Biochemist: The target is the quinol monooxygenase YgiN from Bacteroidota: MQSTNNISLTAEIKILPGFEKEVLASAEMVWIATRKEIGCEAFLFNMKKEEPHVIVFFEVFKSQADFDAHVGFDHTVTFINFLKGKVVGDGPSLTFLNQYKD

The starting binder is an antibody Fv: VH: EVQLQQFGAELVKPGASVKISCKASGYTDTRYTTDWVKQSHGKSLEWIGDIFAYNGHTVYNQKFKGKATLTVDKSSSTAYMELRSLTSEDTAIYYCARQDIVNGKHWGQGTSVTVSS VL: DIVMTQSPSSLSVSAGEKVTMSCKSSQSSSEGSIRILLFAWYQQKPGQPPKLLISGVSNRRSGVPDRFTGSGSGTDFTLTISSVQAEDLAVYYCQNSTFYTTTFGAGTKLELK

Predicted structure:
Amino acid sequence: MQSTNNISLTAEIKILPGFEKEVLASAEMVWIATRKEIGCEAFLFNMKKEEPHVIVFFEVFKSQADFDAHVGFDHTVTFINFLKGKVVGDGPSLTFLNQYKD
Amino acid sequence: EVQLQQFGAELVKPGASVKISCKASGYTDTRYTTDWVKQSHGKSLEWIGDIFAYNGHTVYNQKFKGKATLTVDKSSSTAYMELRSLTSEDTAIYYCARQDIVNGKHWGQGTSVTVSS
Amino acid sequence: DIVMTQSPSSLSVSAGEKVTMSCKSSQSSSEGSIRILLFAWYQQKPGQPPKLLISGVSNRRSGVPDRFTGSGSGTDFTLTISSVQAEDLAVYYCQNSTFYTTTFGAGTKLELK
């Protein structure tokens, strides 16, 4: 495996009916703030084509420490707390990835 | 600067209800979460639940469902917790805490609720 | 439900000593689709509300002295005070938040000899 320090992941958020506008607005705020983090290499804000109520963030952080920091920032904590009762399941569903090289 | 005001003491009788408040000074943004936390004398902190000011959505610790009711008055930036059917086991300090993007995490000074005959 | 186990329950040390306290969560982030673990350390001095020291594993809050260090991963977390000061006398609580619940540990009381 060639990935050493980068943390690459997707975060999926399936929005419950009636909460789309406010969840998308909150997601934009965390997207703006996360892109300013020194440890953030990528934070892409997408919706699934076939399920337009599902947010997919593509995220890359420079290290495990940078991802851990991201989770603890006020913008992240506030966003996660905001999602309670407005999304399916236990909040964002994370899938960690190995970044492929050569 | 955000400050959370809680009044210091409530003395109440068993079986009664009490409603305690948590007012944020000089702040009207509704995109915040208010948490409520119980601390009995000499004991650890117990989370009661939280409320999101924007739409009044609540999440409760299962232990406190039926005991606590959380509400918010957006126009006055005041969160409320009502405790009902009070017993001596409800005697504690009750804190509010607020988390938002701009101000981070802040705590009130607590309201001491004493339940006695 | 999450159980947060703190150890030791109390520490008695001299000023200037290094102290380490631990917090263990009954839940792990190793499930298939992984939930975000919102971990924190709080300090509570006598007669005062809790004060957030560290958010996440290691994010020291503004105004918290450099002598406070958080570390850990998975289910095991540590708070270290590199050189204890008199004003550090307090009970220290860990906190874990999942989507539907927030749980505090029972606390570690720090005393000076």

Where does it sit?

Structural biologist: Mainly on the target's helices and loops from Gln64 to Pro92, and on the strand that follows. The heavy chain reaches target Thr78, Phe82 and Lys84, while the light chain covers target Ile80, Asp90 and Leu94. Numbering is sequential along each chain, not an antibody scheme. The structures and the effect of every change are computed, not measured.

Biochemist: What is the impact of tryptophan in place of heavy-chain Asn55, histidine in place of heavy-chain Gly104 and glutamine in place of light-chain Tyr100?

Structural biologist: Predicted binding strength decreases. Asn55 hydrogen-bonds to target Glu22, Tyr100 lies against target Gly89 and Asp90, and Gly104 grazes target Asp74. The variant cannot be placed reliably, so the cause is unclear. The starting design remains the incumbent, the best so far, on which the next is built.

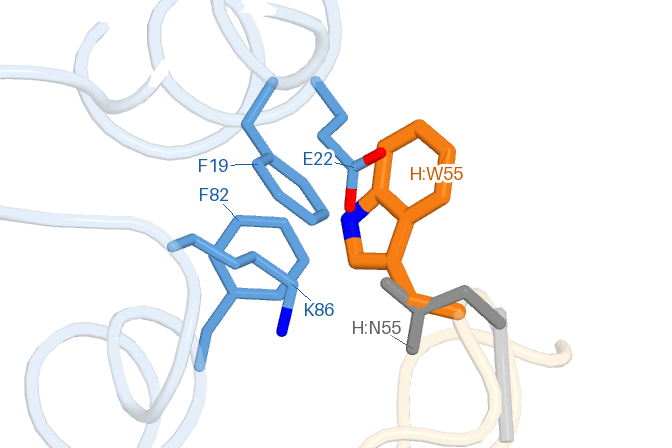
Tryptophan (orange) in place of heavy-chain Asn55 (gray), overlaid on the earlier pose, with target Glu22, Phe82 and Lys86 in blue. Here and below, any dashes link polar atoms that lie close in one sampled model; the text goes by what most predictions agree on, which may be fewer bonds.

Biochemist: Does it bind better with tyrosine in place of heavy-chain His57 and tryptophan in place of light-chain Leu38?

Structural biologist: Yes, better in the prediction, and both carry forward. Tyr57 gives up histidine's hydrogen bond to the target backbone but rests against target Lys84 and Gly85. Trp38 meets target Val71, whereas leucine meets Val77 and Ile80. Either ring might improve the fit.

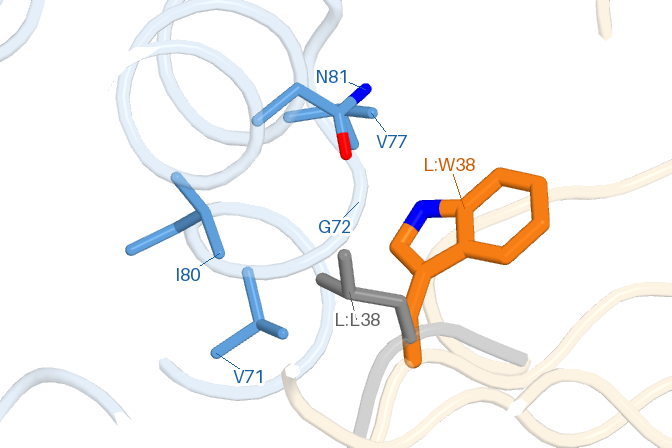
Tryptophan in place of light-chain Leu38, near target Val71, Val77 and Ile80.

Biochemist: Should I worry about tyrosine in place of heavy-chain Gln99 and leucine in place of light-chain Asn59?

Structural biologist: Yes, binding is predicted to worsen greatly, with no dependable pose. Gln99 hydrogen-bonds to target Asp74, and Asn59 to the backbone of target Ala69. Tyrosine may crowd the first site, and leucine's side chain cannot make the second bond.

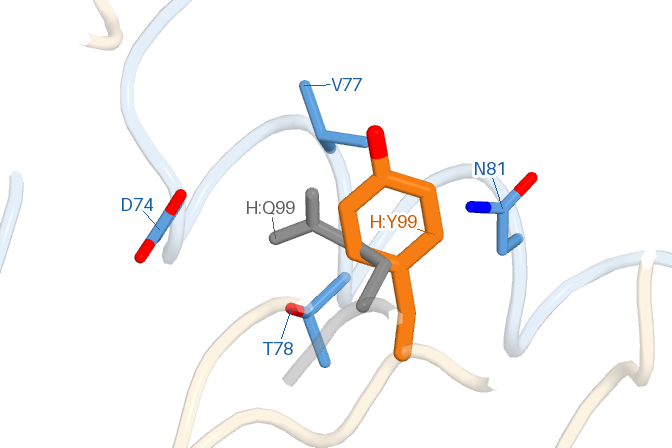
Tyrosine in place of heavy-chain Gln99, near target Asp74 and Val77.

Biochemist: Is phenylalanine in place of light-chain Val57, with arginine in place of light-chain Phe99, bad news?

Structural biologist: Yes, modelled binding suffers badly, and the placement is uncertain. Val57 touches target Asp68, while Phe99 nestles among target Ile80, Leu83, Lys84 and Val87. That largely nonpolar patch probably suits a charged group poorly.

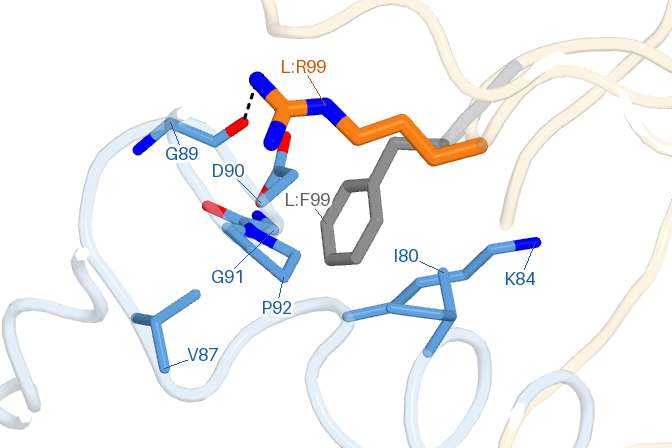
Arginine in place of light-chain Phe99, near target Ile80, Lys84 and Val87.

Biochemist: Is it beneficial to put tryptophan in place of heavy-chain Phe52, phenylalanine in place of light-chain Ile34 and glutamate in place of light-chain Tyr100?

Structural biologist: No, it is predicted to be very detrimental. Phe52 contacts target Phe82, Ile34 target Leu94 and Phe96, and Tyr100 target Lys84 and Asp90. Larger rings may not fit, and glutamate may repel Asp90, but no trustworthy pose emerges to check.

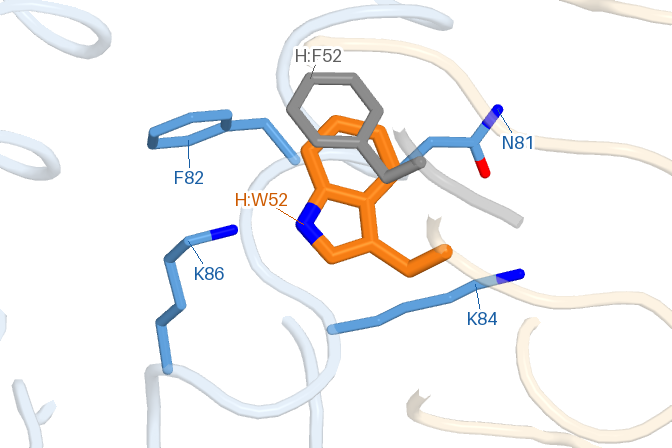
Tryptophan in place of heavy-chain Phe52, near target Asn81 and Phe82.

Biochemist: What happens with lysine in place of heavy-chain Arg31 and threonine in place of both light-chain Ile34 and Ile36?

Structural biologist: Computed binding strength falls sharply, leaving the new contacts unresolved. Arg31 only brushes the target, but the isoleucines cover target Ile80, Pro92, Leu94 and Phe96. Smaller, polar threonines would probably cover this greasy surface less well.

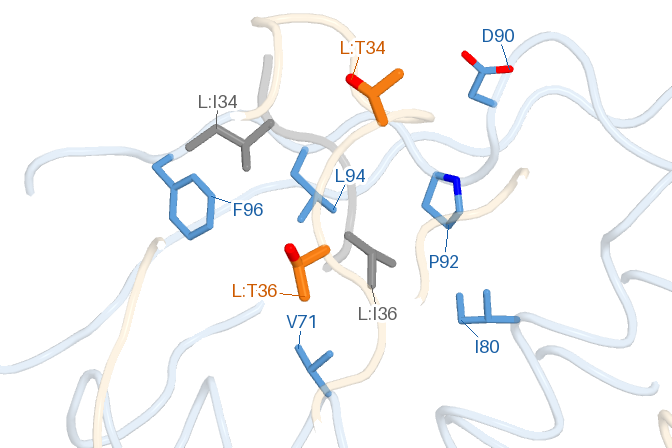
Threonines in place of light-chain Ile34 and Ile36, overlaid on the earlier pose near target Ile80, Leu94 and Phe96.

Biochemist: Is binding better with tryptophan in place of heavy-chain Tyr57 and aspartate in place of light-chain Ser33?

Structural biologist: No, it is expected to be far worse. Tyr57 lies on target Lys84 and Gly85, and Ser33 hydrogen-bonds to target Ser93. Without a credible pose, I cannot say whether bulk or charge is responsible.

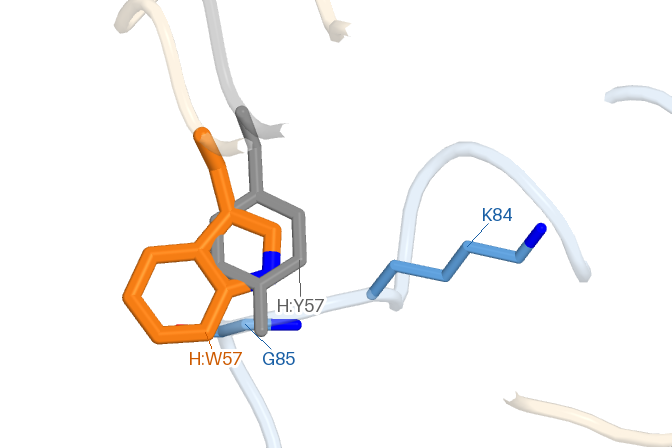
Tryptophan in place of heavy-chain Tyr57, near target Lys84 and Gly85.

Biochemist: Is there cause for concern with threonine in place of light-chain Ile34 and valine in place of light-chain Phe99?

Structural biologist: Yes, predicted binding is much weaker, with no settled pose. Both substitutions remove nonpolar surface, plausibly uncovering target Leu94 and Phe96 in one case and the patch around target Leu83 in the other.

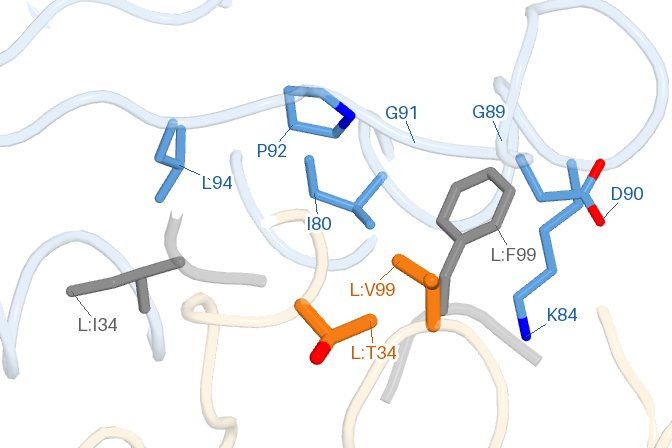
Valine in place of light-chain Phe99 and threonine in place of light-chain Ile34, near target Ile80, Asp90 and Leu94.

Biochemist: In the light chain, is leucine in place of both Ile36 and Trp38, with histidine in place of Asn59, bad news?

Structural biologist: No, good news: predicted binding rises, making this the incumbent. Leu36 keeps target Ile80 and trades target Pro92 and Leu94 for Val71, which the restored Leu38 only skims. His59 loses the hydrogen bond to target Ala69 but lies against it and Phe73, and light-chain Arg61 gains a bond to the backbone of target Gly72. These gains may outweigh the losses.

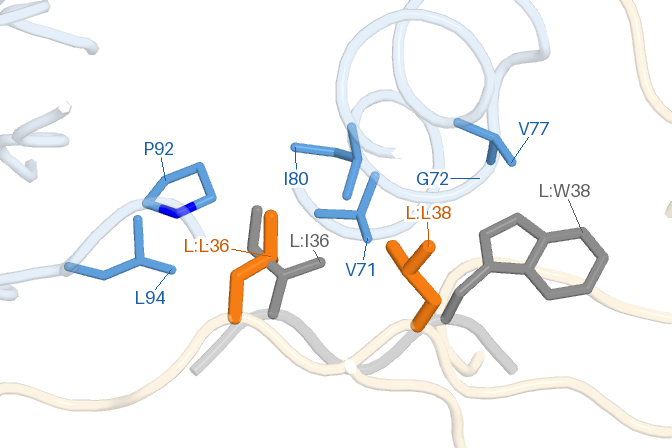
Leucines in place of light-chain Ile36 and Trp38, near target Val71, Ile80 and Leu94.

Biochemist: Can leucine in place of heavy-chain Ile101, with valine in place of light-chain Leu38, be regarded as beneficial?

Structural biologist: Yes, it is predicted to help, and both stay. Leu101 lacks isoleucine's backbone hydrogen bond to target Thr78 but touches His75 as well as Thr78. Val38 makes fuller contact with target Val71. The chemistry hardly changes, so shape probably matters, though light-chain Ser55 loses its hold on target Gly72.

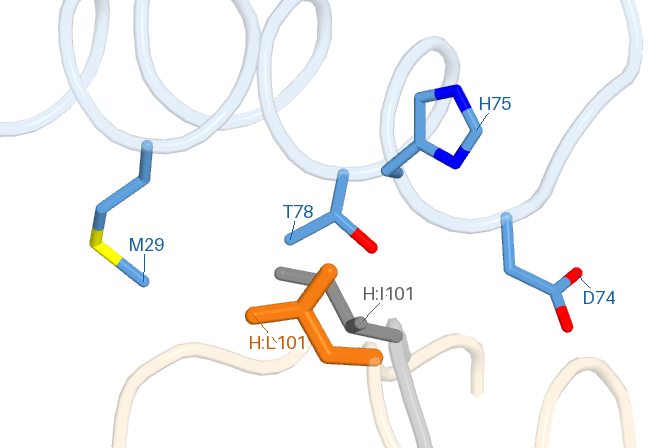
Leucine in place of heavy-chain Ile101, near target His75 and Thr78.

Biochemist: What is the effect of asparagine in place of heavy-chain Thr33 and phenylalanine in place of heavy-chain Gln99?

Structural biologist: Modelled binding strength drops steeply. Asn33 loses threonine's hydrogen bond to target Asn81. The new ring touches target Asp74, Val77 and Thr78 but cannot replace glutamine's bond to Asp74. Extra packing apparently fails to compensate.

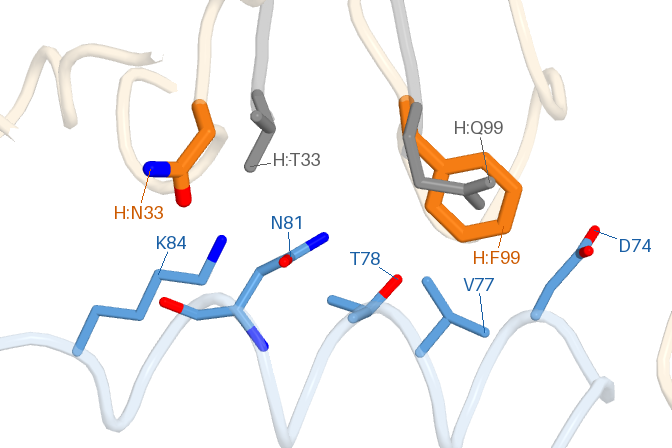
Phenylalanine in place of heavy-chain Gln99 and asparagine in place of heavy-chain Thr33, near target Asp74 and Asn81.

Biochemist: Does it bind better with isoleucine in place of heavy-chain Leu101 and leucine in place of light-chain Gly56?

Structural biologist: No, the prediction is far worse. The pose shifts: Leu56 presses on target Asp68, Ile101 meets target Gly72 instead of His75 and Thr78, and heavy-chain Thr33 and Gln99 lose their hydrogen bonds. Earlier incumbents accommodate Ile101, so I suspect the bulk replacing glycine.

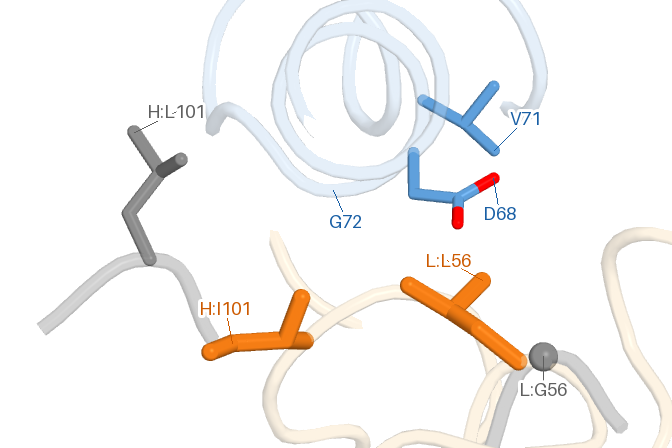
Isoleucine in place of heavy-chain Leu101 and leucine in place of light-chain Gly56, near target Asp68 and Gly72, with the old binder overlaid on the new pose.

Biochemist: On this incumbent, should tyrosine in place of heavy-chain Gln99 and leucine in place of light-chain His59 worry me?

Structural biologist: Yes, binding is predicted to worsen greatly. Tyr99 still hydrogen-bonds to target Asp74, while Leu59 keeps target Phe73 but loses Ala69, and light-chain Ile34 leaves target Phe96. These changes hardly explain so large a drop.

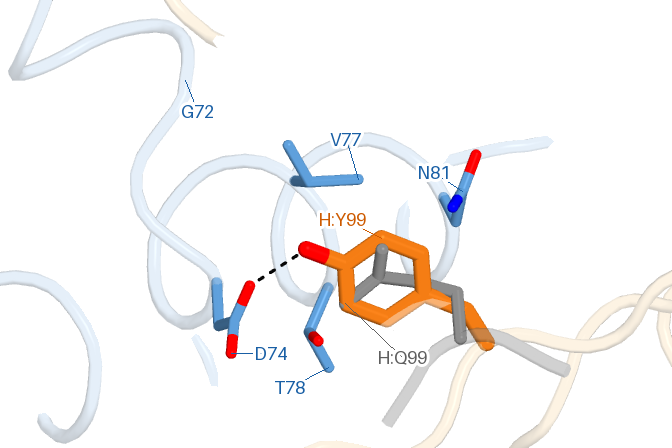
Tyrosine in place of heavy-chain Gln99, near target Asp74, Val77 and Thr78.

Biochemist: Is it bad news to put valine in place of heavy-chain Thr33, tyrosine in place of heavy-chain Leu101 and leucine in place of light-chain Phe99?

Structural biologist: Yes, computed binding suffers heavily. Tyr101 additionally reaches target Met29 and Phe79, but Val33 cannot hydrogen-bond to target Asn81, and Leu99 no longer reaches target Val87. Those losses may dominate.

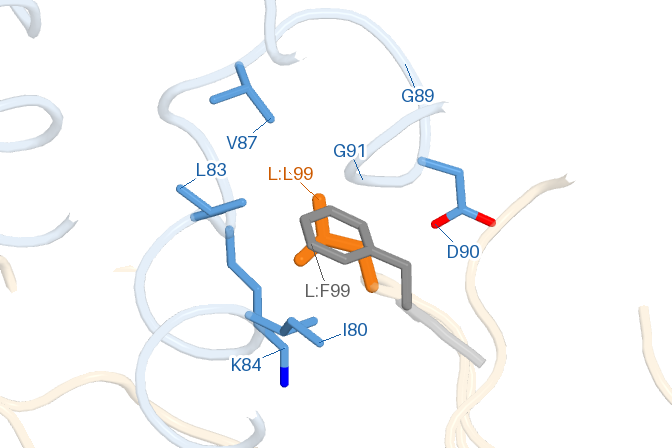
Leucine in place of light-chain Phe99, near target Ile80, Leu83 and Val87.

Biochemist: Does engagement benefit from leucine in place of both heavy-chain Phe52 and light-chain Val38?

Structural biologist: Yes, in the prediction, and this becomes the incumbent. Leu52 keeps contact with target Phe82, while heavy-chain Thr33 and Tyr54 settle against target Asn81 and Glu22, respectively. Light-chain Leu36 and Leu38 both lose packing, so the gain may come from the heavy-chain side.

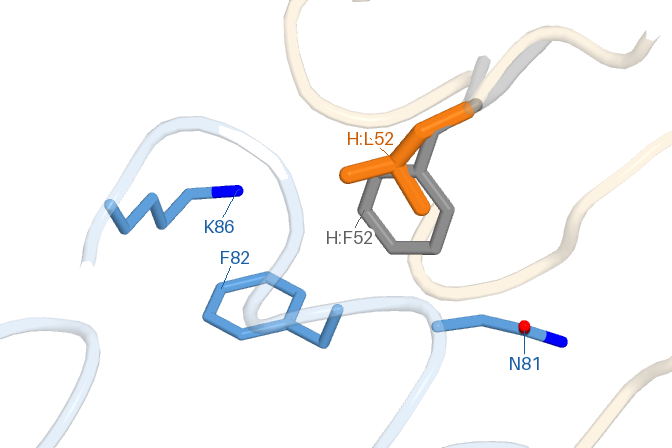
Leucine in place of heavy-chain Phe52, near target Asn81 and Phe82.

Biochemist: What follows from asparagine in place of heavy-chain Asp100, threonine in place of light-chain Phe99 and arginine in place of light-chain Tyr100?

Structural biologist: Predicted binding strength decreases greatly. Asn100's backbone bonds to target Thr78, Thr99 hydrogen-bonds to the loop around target Asp90, and Arg100 forms a salt bridge with that aspartate. But phenylalanine's packing against target Ile80 and Lys84 disappears, as does heavy-chain Thr33's grip on target Asn81. The new polar bonds may not repay the cost of shedding water.

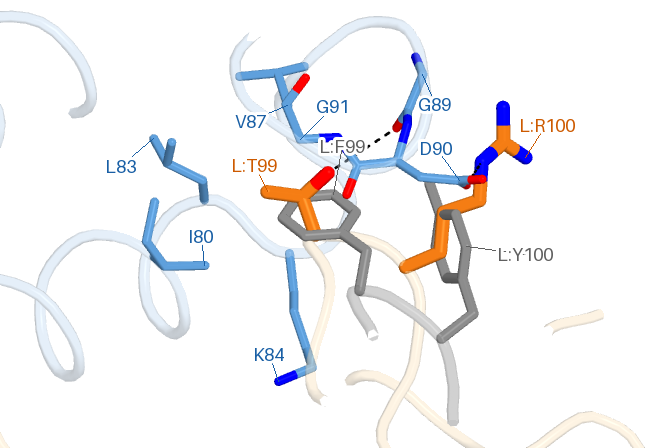
Threonine in place of light-chain Phe99 and arginine in place of light-chain Tyr100, near target Ile80, Gly89 and Asp90.

Biochemist: Is binding better with histidine in place of heavy-chain Leu52 and asparagine in place of both heavy-chain Leu101 and light-chain Gly56?

Structural biologist: No, it is modelled as far worse, with no reliable placement. The leucines contact target Phe82 and His75, and Gly56 sits close to target Asp68. Lost nonpolar packing or crowding could be responsible.

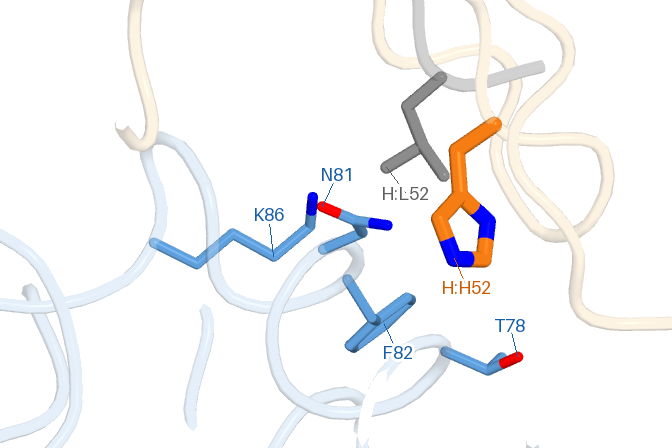
Histidine in place of heavy-chain Leu52, near target Asn81 and Phe82.

Biochemist: In the light chain, should I worry about glycine in place of Ile34, lysine in place of Arg35 and isoleucine in place of Leu37?

Structural biologist: No, they are predicted to enhance binding, and all are kept. Arg35 has no stable partner by now, whereas Lys35 forms a salt bridge with target Asp90 and a hydrogen bond with target Ser93. Gly34 trades packing against target Pro92 for a backbone bond with target Leu94, and Ile37, like leucine, grazes target Val71. Light-chain Ser30 and Glu31 gain contacts too, suggesting the loop seats better.

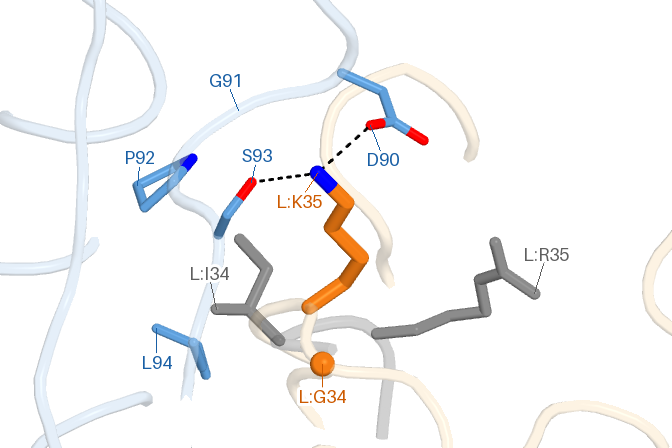
Lysine in place of light-chain Arg35 and glycine in place of light-chain Ile34, near target Asp90, Ser93 and Leu94, with the old binder overlaid on the new pose.

Biochemist: Which design is best overall?

Structural biologist: That one, which has a confidently modelled interface and is predicted to bind far better than the start: VH: EVQLQQFGAELVKPGASVKISCKASGYTDTRYTTDWVKQSHGKSLEWIGDILAYNGYTVYNQKFKGKATLTVDKSSSTAYMELRSLTSEDTAIYYCARQDLVNGKHWGQGTSVTVSS VL: DIVMTQSPSSLSVSAGEKVTMSCKSSQSSSEGSGKLILFAWYQQKPGQPPKLLISGVSHRRSGVPDRFTGSGSGTDFTLTISSVQAEDLAVYYCQNSTFYTTTFGAGTKLELK

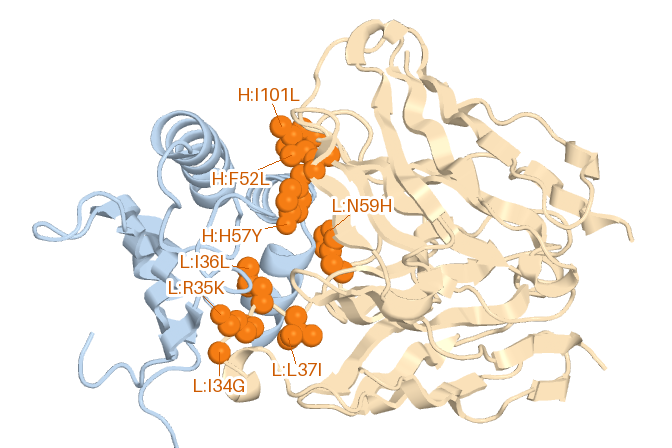
The final complex, with the target pale blue, the binder pale orange and side chains differing from the start as orange spheres.

Biochemist: So what does this target want from a binder?

Structural biologist: The predictions favor an aromatic ring, light-chain Phe99, against target Ile80, Leu83 and Val87. They favor medium nonpolar side chains around it: heavy-chain Leu52 on target Phe82, heavy-chain Leu101 on target His75 and Thr78, and light-chain Leu36 on target Val71 and Ile80. They also favor hydrogen bonds from heavy-chain Thr33 and Gln99 to target Asn81 and Asp74, and salt bridges from heavy-chain Asp50, light-chain Lys35 and light-chain Arg61 to target Lys84, Asp90 and Asp74, respectively. Light-chain position 38 accepts nonpolar residues of several sizes.

They disfavor designs that replace light-chain Phe99 or heavy-chain Thr33, put a ring in place of heavy-chain Gln99, or enlarge light-chain Gly56. Because the substitutions always come in groups, each single-position preference is an inference.